The starting design is a 93-residue minibinder that lays its strands against a bacterial RelE/ParE family toxin from a type II toxin-antitoxin system.

Target sequence: MKIMDGQTDVSSLADLGSVAVRLLCSGDFTALATQFGYALAYDRDPAVAIREELALSLSDLGASTLGPPPDQLPSVSYFEPNDTRLFALVEQYIPTDRTGHVLLELIVSSQGADKHVVLEQISAAA

Starting binder: MKKIVLKYGDEVFDYSKAKDVEILPRPGNRRELRVPLEEGDYIYYLVIKYEIEDGKPVPKKVIINIFDADAEDEELIEYRRLKADDVEFLLEE

Every structure and binding effect here is computed, not measured.

Binder Arg26 and Lys49 form salt bridges with target Glu120, binder Arg30 pairs with target Glu91 and Glu105, and binder Pro27 rests on target Phe79 and Leu89. The binder's Lys61 and Arg81 reach acidic residues on a target helix, while its Asn65, Leu76 and Tyr79 meet the target loop containing Tyr42. Each variant is made from the template, the best design so far.

Which is predicted to bind more strongly, K49M/K61E or the template? The template. The variant has no reliable bound pose. These strand mutations remove the lysines paired with target Glu120 and Glu53, and placing a negative charge near Glu53 plausibly adds repulsion.

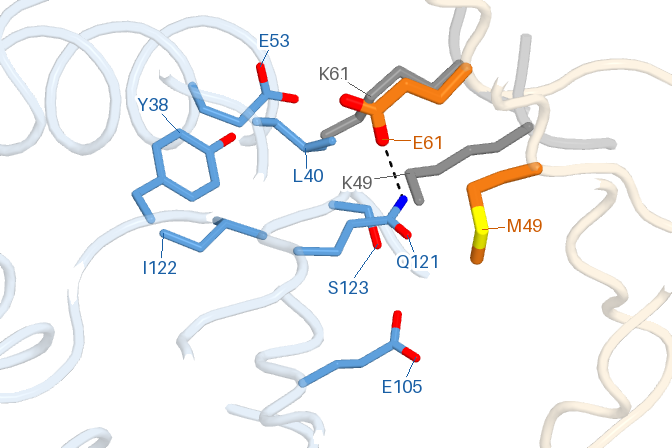
K49M/K61E is shown near target Glu53, Glu105 and Gln121, with old side chains gray, new ones orange and target residues blue. In every panel, a dashed line is a polar contact in that particular model; a bond that most other predictions lack is treated as absent in the text.

Is L76F a neutral change for binding? Yes, it is predicted to be, and Leu76 stays. In this binder loop, leucine touches target Asp43, and the larger ring also reaches Arg44 without evident benefit.

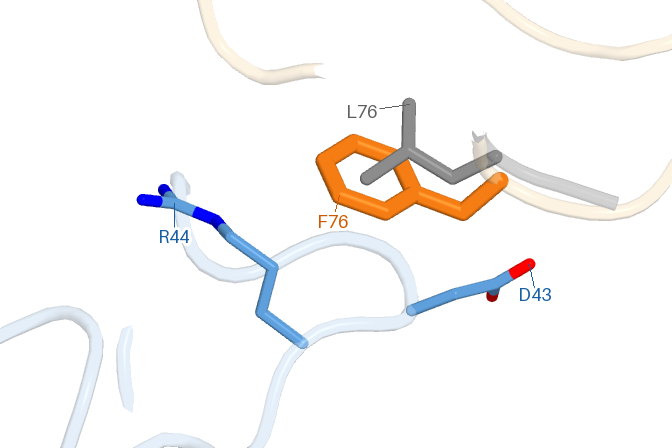
L76F is shown beside target Asp43 and Arg44.

Is R26Y/R30K likely to strengthen binding? Yes, the predicted gain is large, and this becomes the template. Binder position 26 trades its salt bridge for packing against target Phe79, Leu89 and Ile107, a hydrophobic patch suited to an aromatic ring. On the next binder strand, Lys30 keeps the bridge to target Glu91. The new packing is a plausible cause, though this variant cannot divide the credit.

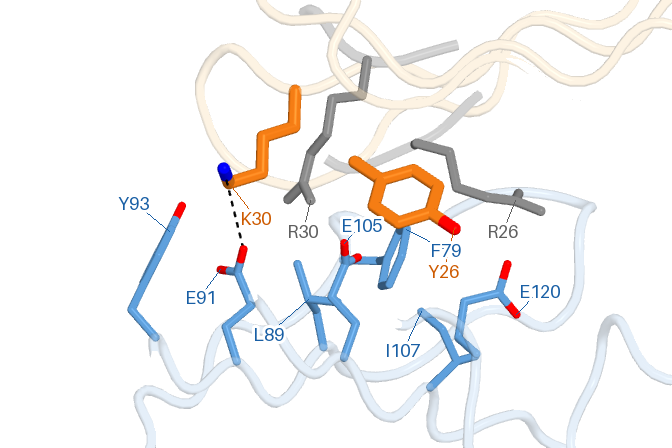
R26Y/R30K is shown with target Phe79, Leu89, Glu91, Ile107 and Glu120.

How does E32H/R81W rank against the template? Its predicted binding is far weaker, with no dependable pose. Removing binder Glu32 from beside target Glu120 might ease repulsion, but tryptophan cannot replace the salt bridge from binder Arg81 to target Asp60. That loss, or the added bulk against the helix, may dominate.

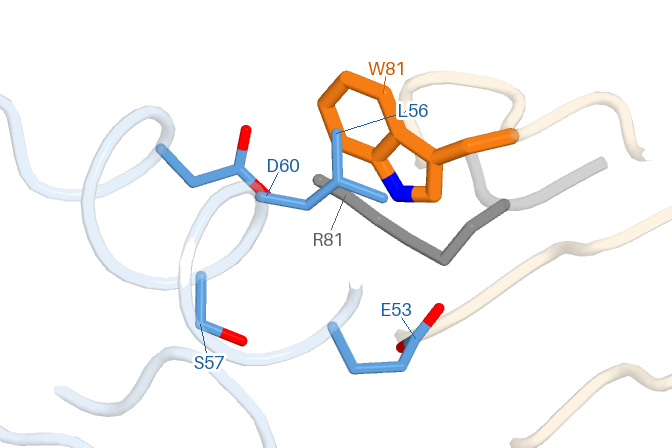
R81W is shown against target Glu53, Leu56, Ser57 and Asp60.

Is P25W/F67S neutral as far as binding goes? No, it is predicted to help, and both strand mutations are carried forward. Binder Trp25, like the proline before it, only grazes target Phe79, while Ser67 gives up the phenylalanine's contact with target Tyr42. These contacts do not explain the gain. Shifts elsewhere may contribute: binder Lys30 gains a bridge to target Glu105, and binder Ile63 meets Tyr42, although other contacts disappear.

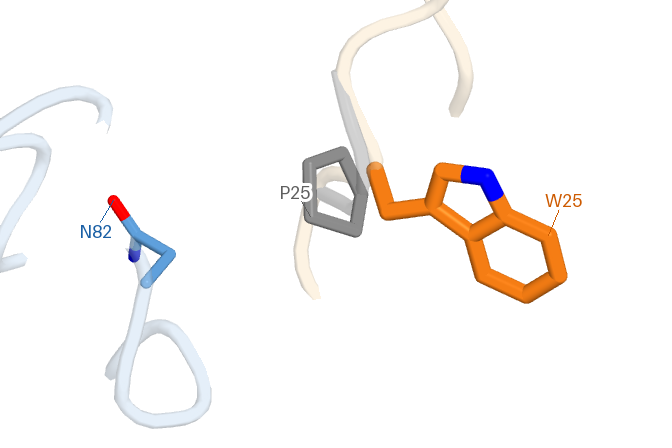
P25W is shown near target Asn82.

Is W25P/K30R likely to tighten binding? No, it is predicted to weaken it greatly. Binder Pro25 only skims the target, while Arg30 pairs with target Glu91 but not Glu105. Binder Lys49 switches from target Glu120 to Glu105, suggesting a less favorable arrangement of charges.

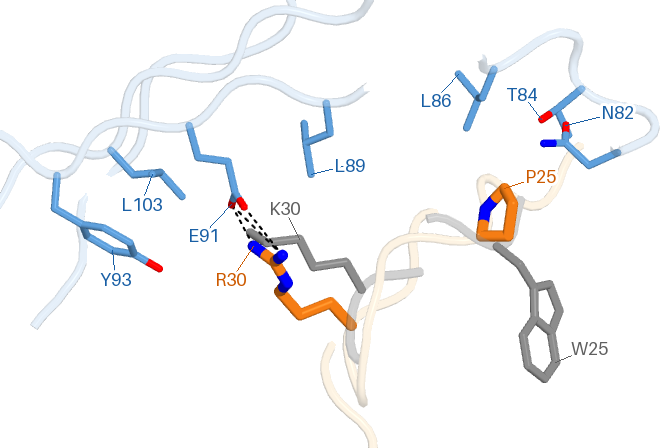
W25P/K30R is shown with target Asn82, Thr84, Leu86 and Glu91.

Which should bind more strongly, L24I/Y26F or the template? Neither; they are predicted to be about equal, so the template stays. Binder Phe26 retains the hydrophobic packing but loses tyrosine's hydrogen bond to target Glu120, suggesting that the ring matters more than the hydroxyl. Binder Ile24 merely brushes target Leu86, whereas leucine rests on target Thr84.

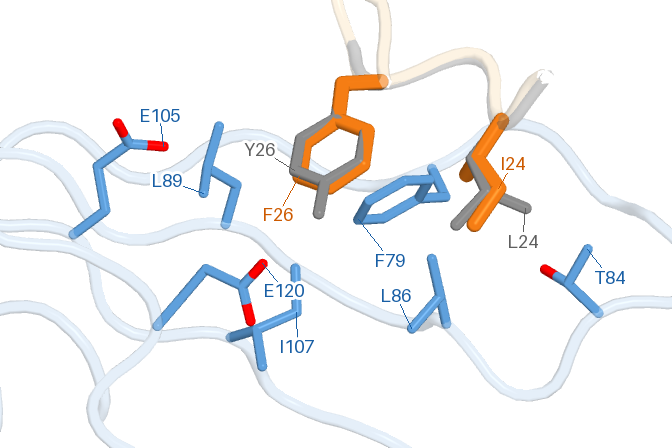
L24I/Y26F is shown with target Phe79, Thr84, Leu86, Ile107 and Glu120.

Is V5I/K30R a neutral change? No, it is strongly detrimental to predicted binding. Binder position 5 makes no lasting target contact with either side chain. Arg30 keeps the bridges to target Glu91 and Glu105, but the binder's Pro27, Lys49 and Ile63 lose some packing. Both variants restoring Arg30 fare badly, so its broader charged group may fit less well than lysine's, although it is never tested alone.

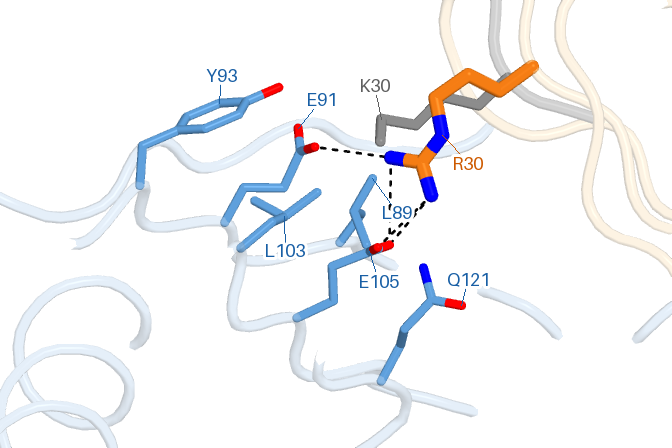
K30R is shown among target Leu89, Glu91, Tyr93 and Glu105.

Is L24G/Y79F likely to improve binding? No, predicted binding is much weaker, and no trustworthy pose emerges. Glycine removes the side chain touching target Thr84 and may loosen the binder strand. Phenylalanine removes the hydroxyl from a ring lying against target Tyr42 and Arg44. Either could be responsible.

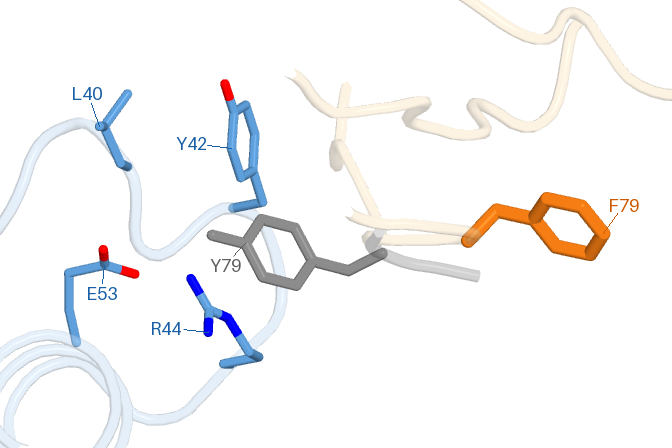
Y79F is laid onto the template's pose near target Tyr42, Arg44 and Glu53.

Between L76Y and the template, which binds more strongly? The prediction favors the template. Binder Tyr76 still touches target Tyr42 but loses leucine's packing and backbone hydrogen bond with target Asp43. Since phenylalanine is tolerated on an earlier template, ring size alone is an unconvincing explanation.

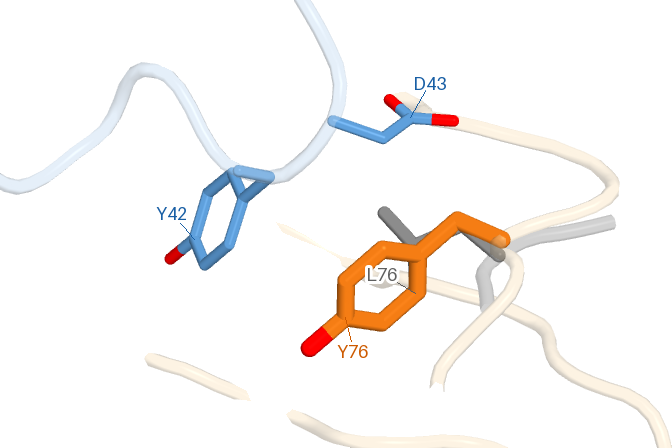
L76Y is shown beside target Tyr42 and Asp43.

Does P27M/N65R leave binding unchanged? No, it is predicted to be very harmful, and the binder's placement becomes uncertain. In the template, Pro27 fits against target Ser77, Phe79 and Leu89, and Asn65 against target Tyr42. Longer, flexible side chains may crowd either site.

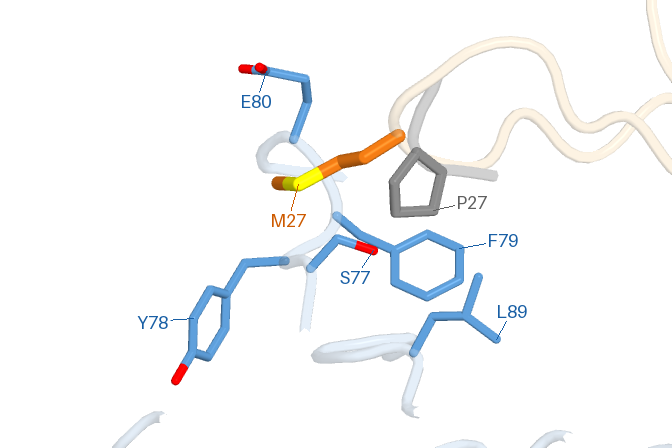
P27M is laid onto the template's pose near target Ser77, Phe79 and Leu89.

Is K61F likely to strengthen binding? Yes, predicted binding improves, and Phe61 joins the template. This strand position gives up a salt bridge to target Glu53 and a hydrogen bond to the backbone of target Ile122. The ring keeps contact with the target's Leu40 and Gln121 and adds packing against its Glu53 and Ser123, which apparently outweighs the lost polar bonds.

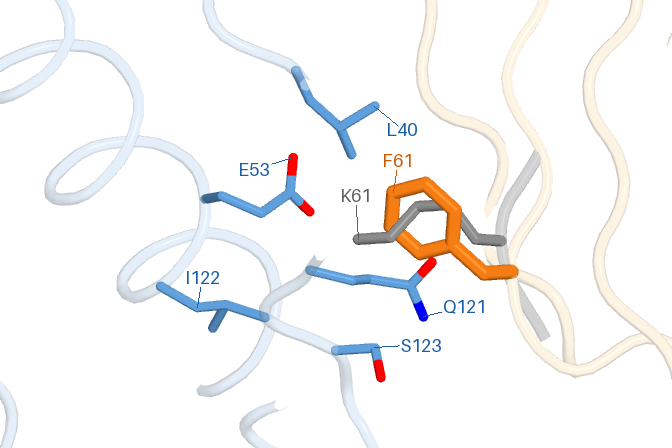
K61F is shown among target Leu40, Glu53, Gln121, Ile122 and Ser123.

How does Y26W rank against the template? They are about level in predicted binding, so Tyr26 stays. Tryptophan covers the same hydrophobic patch and also touches target Glu120, while binder Lys30 loses its bridge to target Glu105. The gains and losses may cancel.

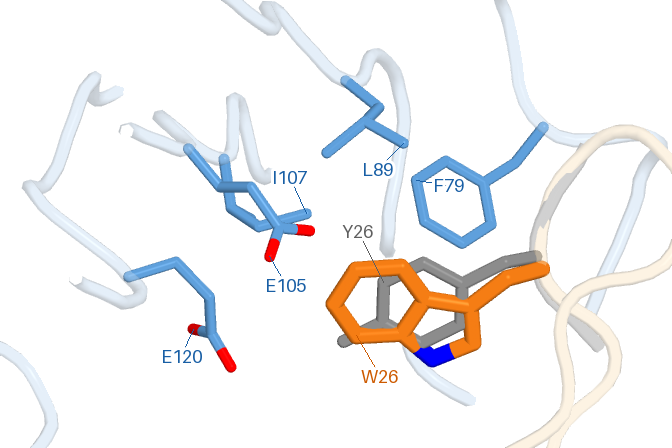
Y26W is shown with target Phe79, Leu89, Ile107 and Glu120.

Is Y26R/D85E neutral for binding? No, the predicted loss is large. Binder Arg26 bridges to target Glu105 and Glu120 but leaves target Leu89 and Ile107, and binder Lys30 loses its pairing with Glu105. Binder loop position 85 has no stable target contact before or after, so the missing ring is the likelier cause.

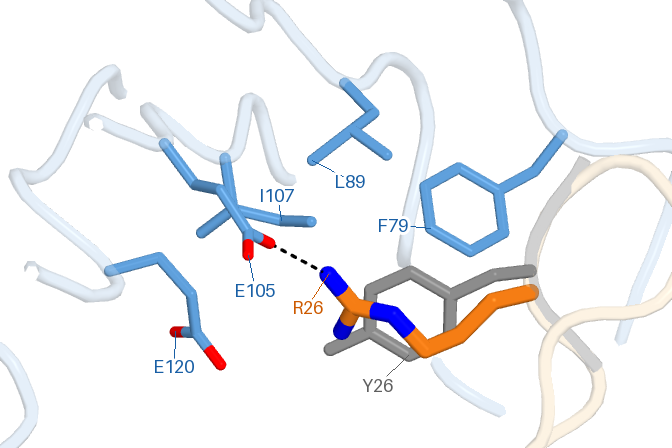
Y26R is shown with target Phe79, Leu89, Glu105, Ile107 and Glu120.

Is N65Y/K83Y likely to make binding stronger? No, it is predicted to be far weaker, without a credible pose. The mutations replace binder Asn65, which hydrogen-bonds to target Tyr42, and binder Lys83, which touches target Asp60 from a loop. Both variants enlarging position 65 fare poorly, hinting at limited room, but each carries another mutation.

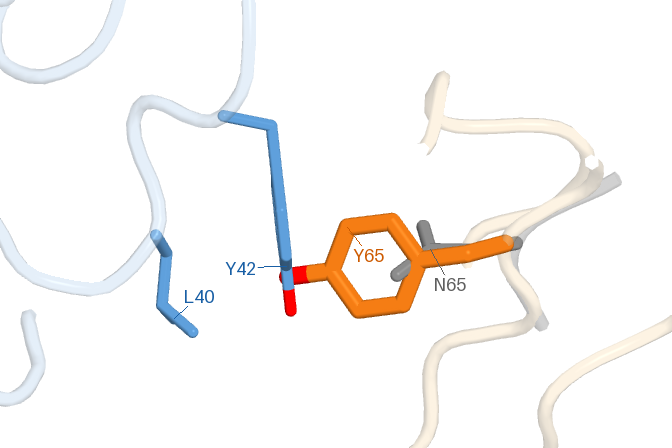
N65Y is laid onto the template's pose near target Leu40 and Tyr42.

Which binds more strongly, L76E or the template? The template, by a wide predicted margin. Binder Glu76 keeps the backbone hydrogen bond to target Asp43 but brings a negative charge beside it, probably causing repulsion. Target Tyr42 also loses its packing with the leucine and its hydrogen bond with binder Asn65.

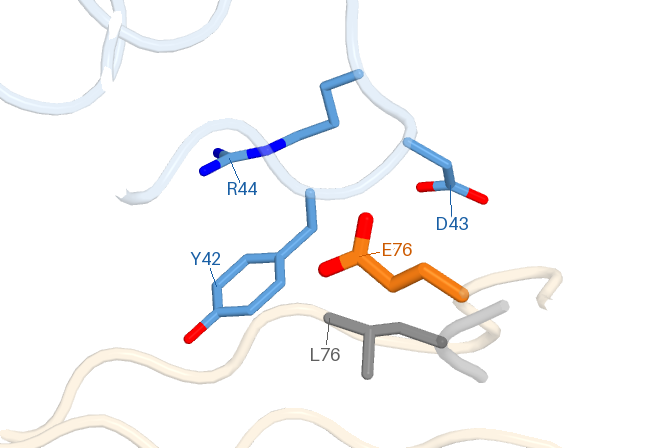
L76E is shown beside target Tyr42, Asp43 and Arg44.

The best design overall carries P25W/R26Y/R30K/K61F/F67S and is predicted to bind far more strongly than the starting design.

Final binder: MKKIVLKYGDEVFDYSKAKDVEILWYPGNKRELRVPLEEGDYIYYLVIKYEIEDGKPVPKFVIINISDADAEDEELIEYRRLKADDVEFLLEE

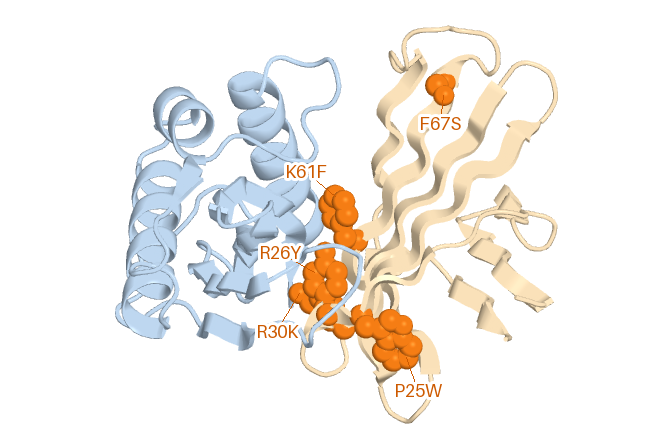
The whole final complex is shown with the target pale blue, the binder pale orange and side chains that differ from the start as orange spheres.

Against this target, the predictions favor aromatic packing flanked by positive charges. Binder position 26 suits a ring over target Phe79, Leu89 and Ile107, with tyrosine, phenylalanine and tryptophan faring similarly. Position 61 prefers phenylalanine to lysine, the only gain traced to a single mutation. The binder's Lys30, Lys49 and Arg81 pair with the target's acidic strands and helix. Its compact Pro27 adjoins the hydrophobic patch, and its Ile63, Asn65, Leu76 and Tyr79 gather around target Tyr42.

The predictions disfavor glutamate or tyrosine at binder position 76. Less certainly, because the mutations come in pairs, they also argue against arginine at 26 or 30, an acid at 61, larger side chains at 27 or 65, glycine at 24 together with phenylalanine at 79, and removing the positive charge at 49 or 81.